Scientist: The target is the tyrosine recombinase XerD from Pseudomonadota, possibly just one domain of it: MQALDESSNPHVKLITKVALATGGRWGECEGLKTQQVRAGRVQFAQTKSKKTRAVPISQELADAIEAHATTRPKDTDRLFDSSYGAFLKALERAGLPLPEGQASHVLRHTFASHFMINGGNILTLQRVLGHASLTMTMRYAHLAPDHMQEVLALNPLANPGRKSVGSSKKKAPNQKS

The starting minibinder is: MDEIPKAFVIVMKMAYDLKKSGMSKEEVRSEMHSRLDEFAKGRSPQIISLIEIMMDMVDEYLDN

Modelled complex:
């Protein structure tokens, strides 16, 4: 991703950021219209099932998209020009040529893996990726960290005096050997 | 943990380069699985799970 930042096609950089932030397929991100990005969310439409999904994004990313949108010609509602070829050329210049059509799969595997490694909920991941079946998402399930320690805080007997004030950033594992 | 995006790109590039060298898809599959299995030796369960996802990615590429 660093090479993409340095090669600086503005569409490529921002599309890549959206794909990594939302798990969206390249084509979904590249084809975004201005009305699909609002209220801190990116809305992806699915043509076949009529299902849509709205993925929240950071204020920083929302601001960058809004700023980019102001640079677009008035006669289009597309946020981005077609940029997949420029993306592939940027990777090729970095010594990382990819087969045609594979960048979207690489980006989605990256998002899903990162999401689960950092404690993401598998059902949330299914919704974000737009998988019709949880079975499609279950390949990532084994990446999840062990959440057994949550039992201490989330059981019905959890003591109110143990609530963190401010940020007890993580439940410090008292069971460390 | 290493950069996950970089790892996925490297694995895909390896499979791509092997296929470009003239190997059949079954030869590429076998070689990539062998390389990834060797890398998985002695790794944590989380790393092994990530490597298995990388194998799935390669298989998807070769089957399409």
């Amino acid at each position: 991703m660093q090479a993409l930042d340095e090669s600086s096609n503005p569409h490529v950089k921002l599309i890549t950021k959206v794909a990594l932030a939302t798990g969206g397929r390249w084509g979904e991100c590249e084809g975004l219209k201005t009305q699909q990005v609002r209220a801190g969310r990116v809305q992806f439409a699915q043509t076949k099932s009529k299902k849509t999904r709205a993925v929240p994004i950071s204020q920083e990313l929302a601001d960058a998209i809004e700023a980019h949108a102001t640079t677009r010609p008035k006669d289009t509602d597309r946020l981005f020009d077609s940029s997949y070829g420029a993306f592939l050329k940027a990777l090729e210049r970095a010594g990382l040529p990819l087969p045609e059509g594979q960048a979207s799969h690489v980006l989605r595997h990256t998002f899903a893996s990162h999401f689960m490694i950092n404690g993401g909920n598998i059902l949330t991941l299914q919704r974000v990726l737009g998988h019709a079946s949880l079975t499609m998402t279950m390949r990532y399930a084994h990446l999840a960290p062990d959440h057994m320690q949550e039992v201490l805080a989330l059981n019905p007997l959890a003591n109110p005096g143990r609530k963190s004030v401010g940020s007890s950033k993580k439940k410090a594992p008292n069971q460390k050997s | 943990m290493d950069e996950i995006p970089k790892a996925f790109v490297i694995v895909m590039k390896m499979a791509y380069d092997l296929k470009k060298s003239g190997m059949s898809k079954e030869e590429v599959r076998s070689e990539m699985h062998s390389r990834l299995d060797e890398f998985a030796k002695g790794r944590s369960p989380q790393i092994i799970s990530l490597i298995e996802i990388m194998m799935d990615m390669v298989d998807e590429y070769l089957d399409n």

Colleague: All the structures and shifts in binding we discuss are a model's predictions, and none is measured.

Scientist: What does P45K do, in the binder's third helix?

Colleague: The starting design has no reliable placement on the target, so P45 has no known partner. The change is predicted to be tolerated, with about the same rank. The placement stays uncertain, and the start remains the baseline.

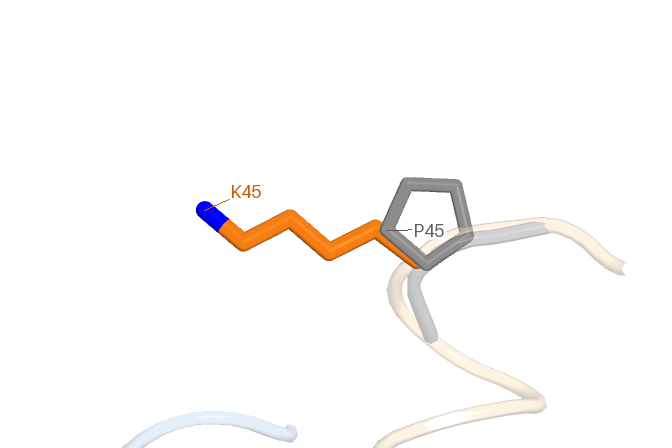
P45K, with the old side chain gray and the new one orange; target residues, blue in these close-ups, are too distant to appear here. Dashes in these pictures mark polar contacts in a single prediction; the discussion ignores those that don't recur across predictions.

Scientist: How about L50F with E60A, in the same helix?

Colleague: Neither original residue has contacts we can trust. This mutant ranks lower. It enlarges a hydrophobic side chain and removes a charge, but without a dependable complex I can't say which matters.

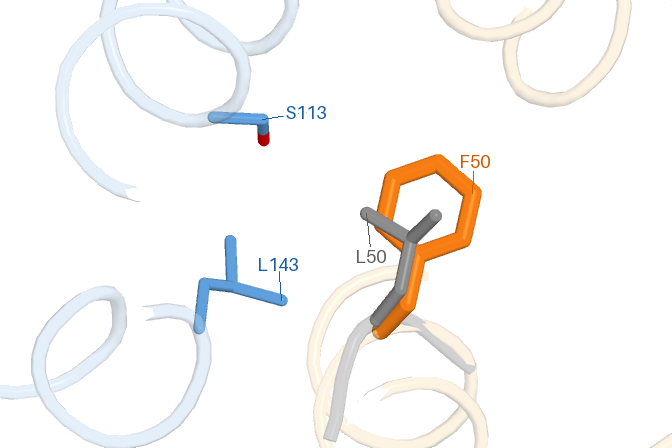
L50F beside target residues S113 and L143.

Scientist: And P5D, in the first helix?

Colleague: P5 also lacks an established partner. Computed binding goes down with aspartate there. The binder still finds no clear position, so contacts offer no explanation.

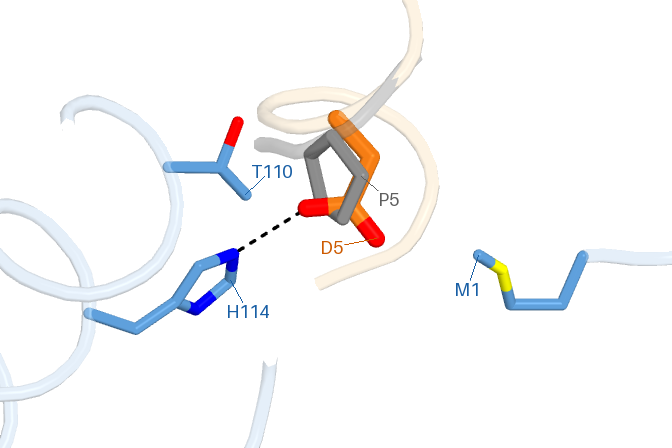
P5D with target residues M1, T110 and H114.

Scientist: What about S49N together with E60D?

Colleague: These are polar residues in the third helix, with unknown partners. The pair is predicted to weaken binding. Both swaps are chemically modest, and the uncertain structure can't separate their effects.

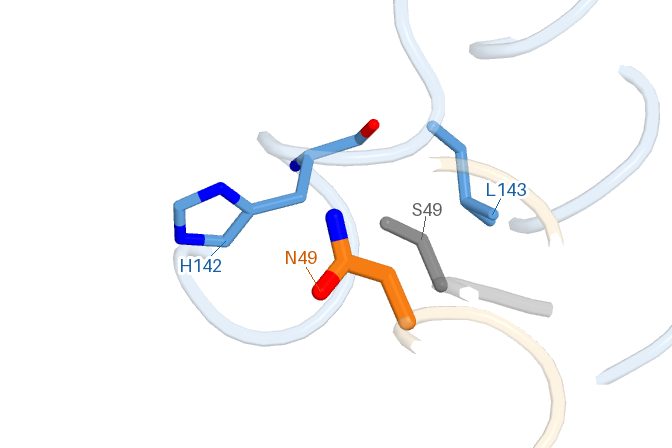
S49N near target residues H142 and L143.

Scientist: What happens with E60N alone?

Colleague: That trades the glutamate, its contacts still undefined, for a shorter, neutral amide. It is predicted to be damaging. Length or charge may matter here, though there is no trustworthy interface to show how.

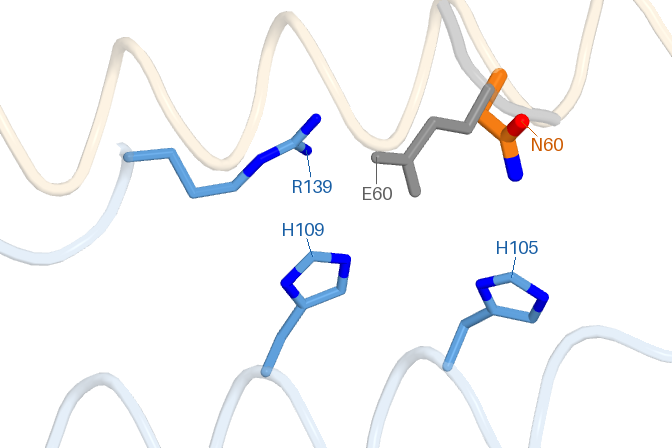
E60N with target residues H105, H109 and R139.

Scientist: Suppose E60D comes with L50A?

Colleague: Both side chains get shorter, and neither has an assigned contact beforehand. The mutant ranks lower, again without a settled position on the target. We keep the starting sequence.

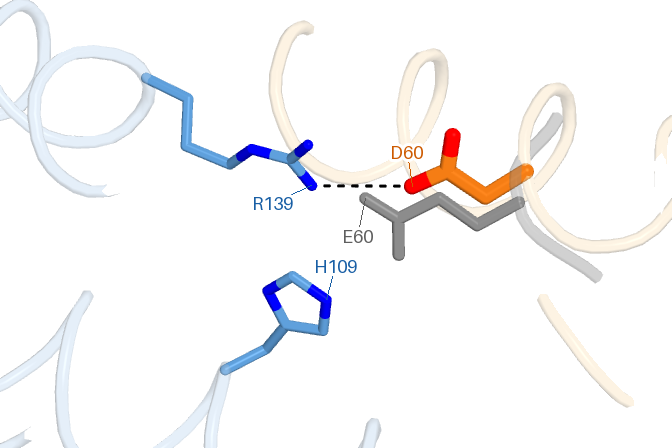
E60D near target residues H109 and R139.

Scientist: What do V9L and M14Q do in the first helix?

Colleague: Neither V9 nor M14 has a defined partner in the start. Together the changes are predicted to stabilize the complex, and the binder now adopts a credible position. L9 nestles against the target's L91, L96, L98 and V106, while Q14 makes no consistent contact. Leucine probably reaches farther into that hydrophobic patch than valine, and it also favors a helix more. Q14 could still contribute indirectly, so the credit belongs to the pair. This becomes the baseline.

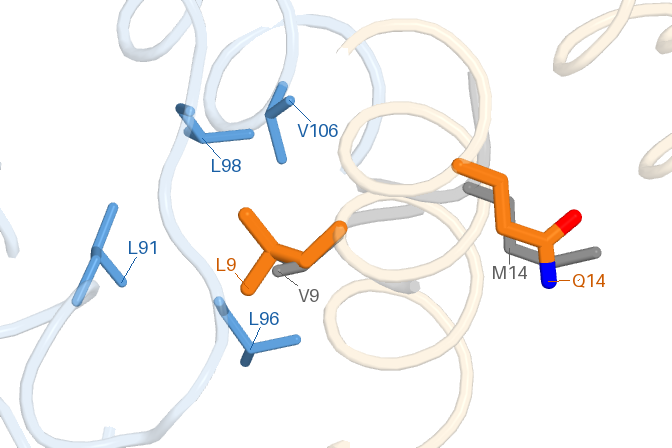
V9L and M14Q, with target residues L91, L96, L98 and V106.

Scientist: On that baseline, what about Q46I?

Colleague: The binder's Q46, in the third helix, rests against target I117 and hydrogen bonds to the backbone of target L143. With isoleucine, computed binding goes down. The I117 contact survives, but a hydrocarbon side chain cannot make the hydrogen bond, which is the likely cost. Elsewhere, binder F8 gains target V106 and binder I53 loses target H109. We keep Q46.

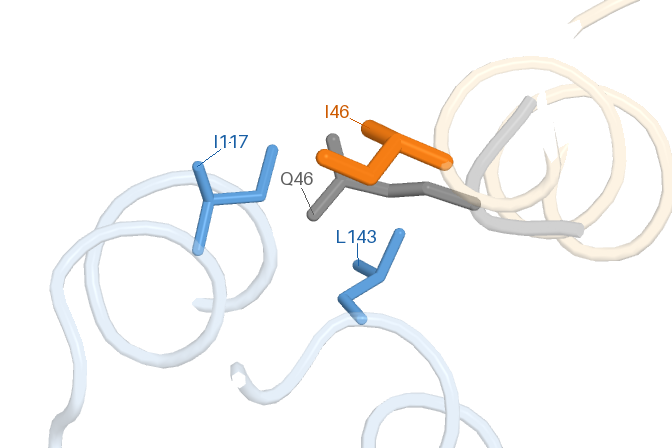
Q46I beside target residues I117 and L143.

Scientist: And D56N with M57T?

Colleague: Binder D56 only grazes target R139, whereas M57 lies against target V106 and H109. The combination is predicted to destabilize the complex severely, and the binder's position becomes uncertain. A short, polar threonine probably can't cover what methionine does. Losing a negative charge near arginine could hurt too.

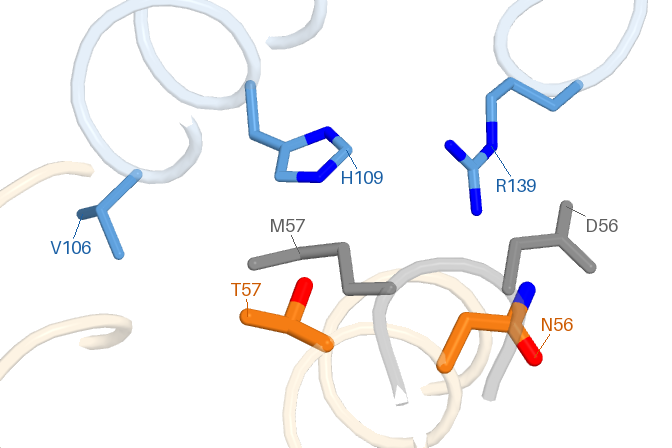
M57T and D56N with target residues V106, H109 and R139.

Scientist: What does P45K do in the design carrying L9 and Q14?

Colleague: Here P45 has no persistent contact with the target. Computed binding is essentially unchanged. Lysine finds no lasting partner either, which suggests this position contributes little to the interface. The baseline stands.

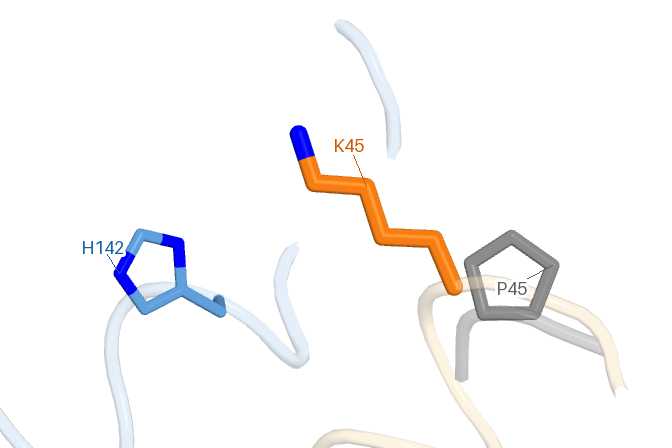
P45K near target residue H142.

Scientist: How does I4T with L50R fare?

Colleague: Binder I4, in the first helix, leans on target H114, and L50 sits against target I117 and L143. This mutant is predicted to be highly damaging, and no reliable placement remains. Both changes make a hydrophobic contact residue polar. Burying arginine's charge against isoleucine and leucine would be costly, but I4T may share the blame.

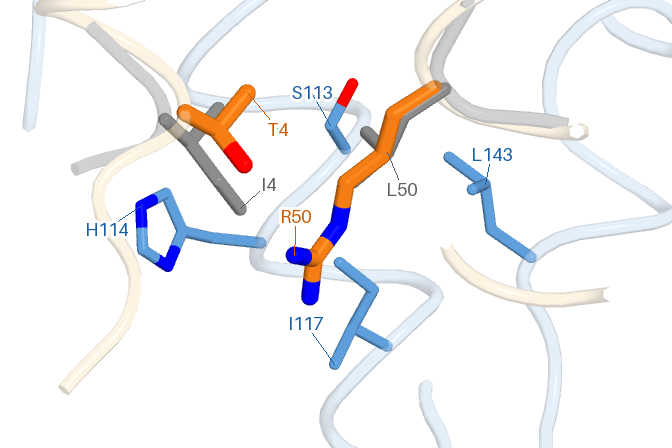
L50R and I4T laid onto the earlier design's pose, with target residues S113, H114, I117 and L143.

Scientist: What about S49G and E60L?

Colleague: Binder S49 touches target H142 and L143. E60 hydrogen bonds to target H109 and forms a salt bridge with target R139. The mutant ranks far lower and loses its defined position. Leucine can make neither of glutamate's polar interactions, while glycine removes the serine side chain and tends to loosen a helix. Either could account for the drop.

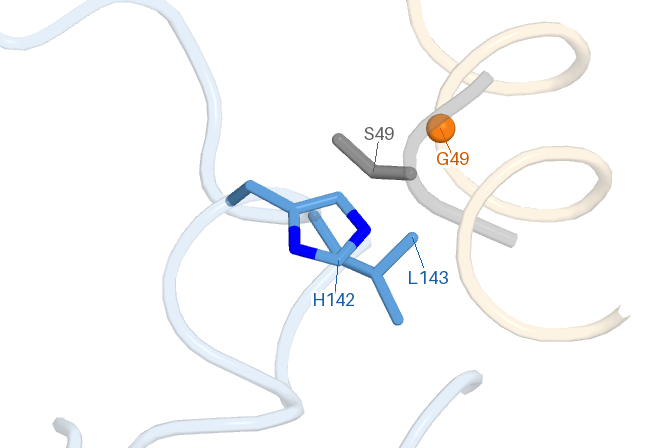
S49G beside target residues H142 and L143.

Scientist: What happens with P5L?

Colleague: The binder's P5 contacts target T110. Replacing it with leucine is predicted to strengthen binding greatly. L5 keeps T110 and also reaches target L107, and farther along the helix, binder Y16 gains a contact with target L98. The larger hydrophobic side chain probably fills this spot better. Removing proline alone seems insufficient, since aspartate ranks lower here, albeit in the starting sequence. L5 joins L9 and Q14 in the baseline.

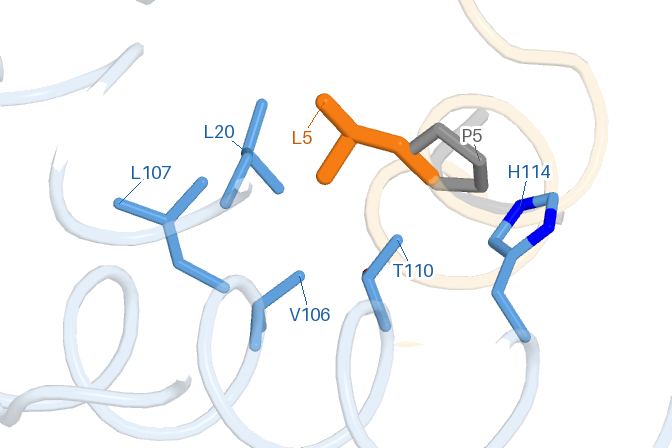
P5L among target residues L20, V106, L107, T110 and H114.

Scientist: With L5 in place, what about Q46L and S49L?

Colleague: Q46 still touches target I117 and bonds to the L143 backbone. S49 contacts target H142 and L143, and now hydrogen bonds to the H142 backbone. The two leucines are predicted to weaken binding. L46 retains I117 and L49 retains H142, but both hydrogen bonds disappear, as does position 49's contact with L143. As with Q46I, this stretch of target backbone seems to prefer polar partners, though the two changes can't be weighed separately.

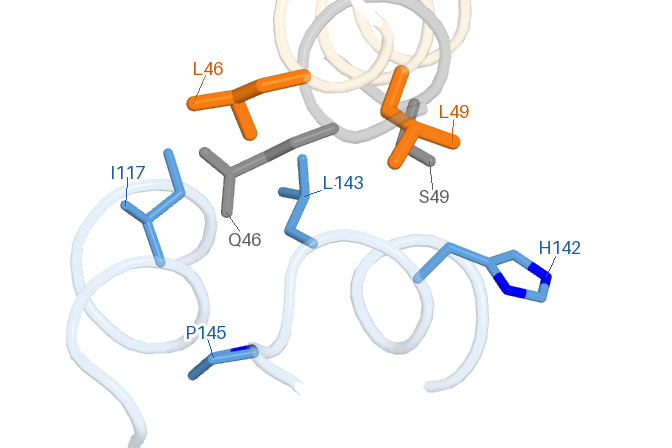
Q46L and S49L with target residues I117, H142, L143 and P145.

Scientist: And P45K on this baseline?

Colleague: P45 still has no regular partner on the target. The change is predicted to be tolerated, leaving the rank about level. K45 makes no stable contact either, so the baseline keeps its proline.

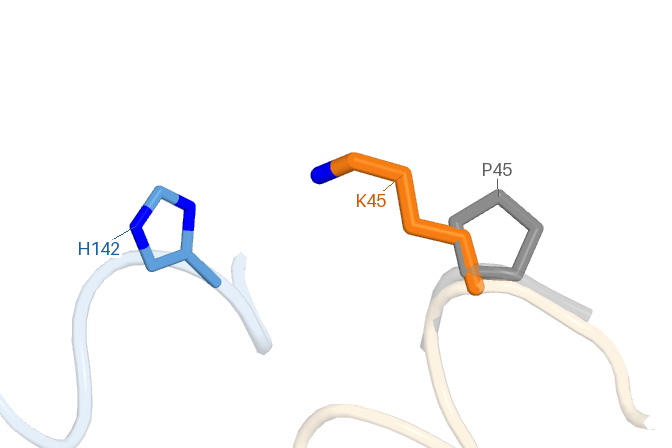
P45K with target residue H142.

Scientist: What about L50H with E60D?

Colleague: Binder L50 rests on target L143, and E60 engages target H109 and R139. Computed binding goes down sharply. H50 touches both I117 and L143, and binder I4 picks up target S113. D60 keeps the R139 salt bridge but loses the hydrogen bond to H109. Aspartate may be too short to serve both partners, and histidine may be too polar for its hydrophobic neighbors. Added contacts need not mean a better fit.

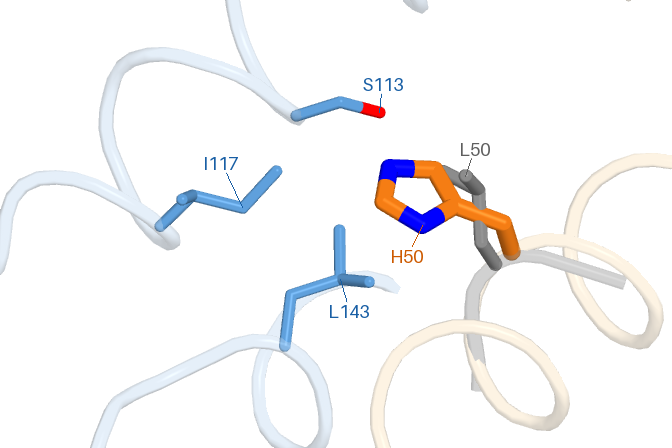
L50H beside target residues S113, I117 and L143.

Scientist: Which design comes out best overall?

Colleague: The one carrying P5L, V9L and M14Q. It ranks far higher than the start, and its interface is predicted with confidence: MDEILKAFLIVMKQAYDLKKSGMSKEEVRSEMHSRLDEFAKGRSPQIISLIEIMMDMVDEYLDN

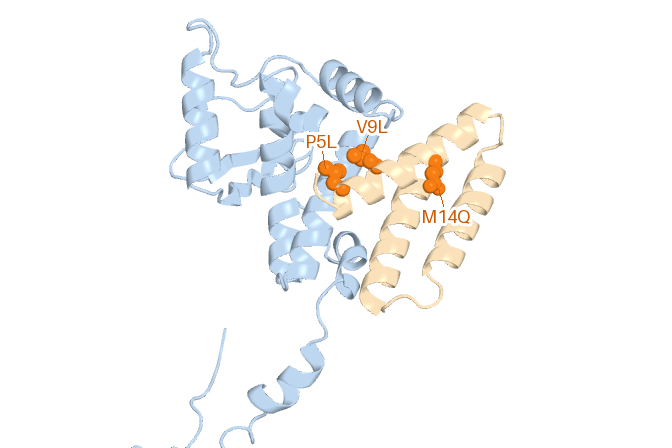
The whole final complex, with the target pale blue, the binder pale orange and the side chains that differ from the start as orange spheres.

Scientist: So what does this target want from a binder?

Colleague: The predictions favor a hydrophobic face on the first helix, with leucine at 5 against target L107 and T110, and leucine at 9 against target L91, L96, L98 and V106. Binder I4, F8, M12, K13 and Y16 extend that face, though F8 through Y16's other contact positions, like most of the interface, lack a test of their own.

On the third helix, they favor hydrophobic L50 against target L143 and M57 against target V106 and H109, with I53 between them. Polar residues flank these: Q46 and S49 bond to the target backbone at L143 and H142, and E60 has the length and charge to reach both H109 and R139. Position 45 accepts proline or lysine.

They disfavor aspartate at 5, hydrophobic replacements for the hydrogen bonding residues, and shortening or neutralizing E60. Polar replacements at 4, 50 and 57 also look best avoided, although that evidence comes only from paired changes.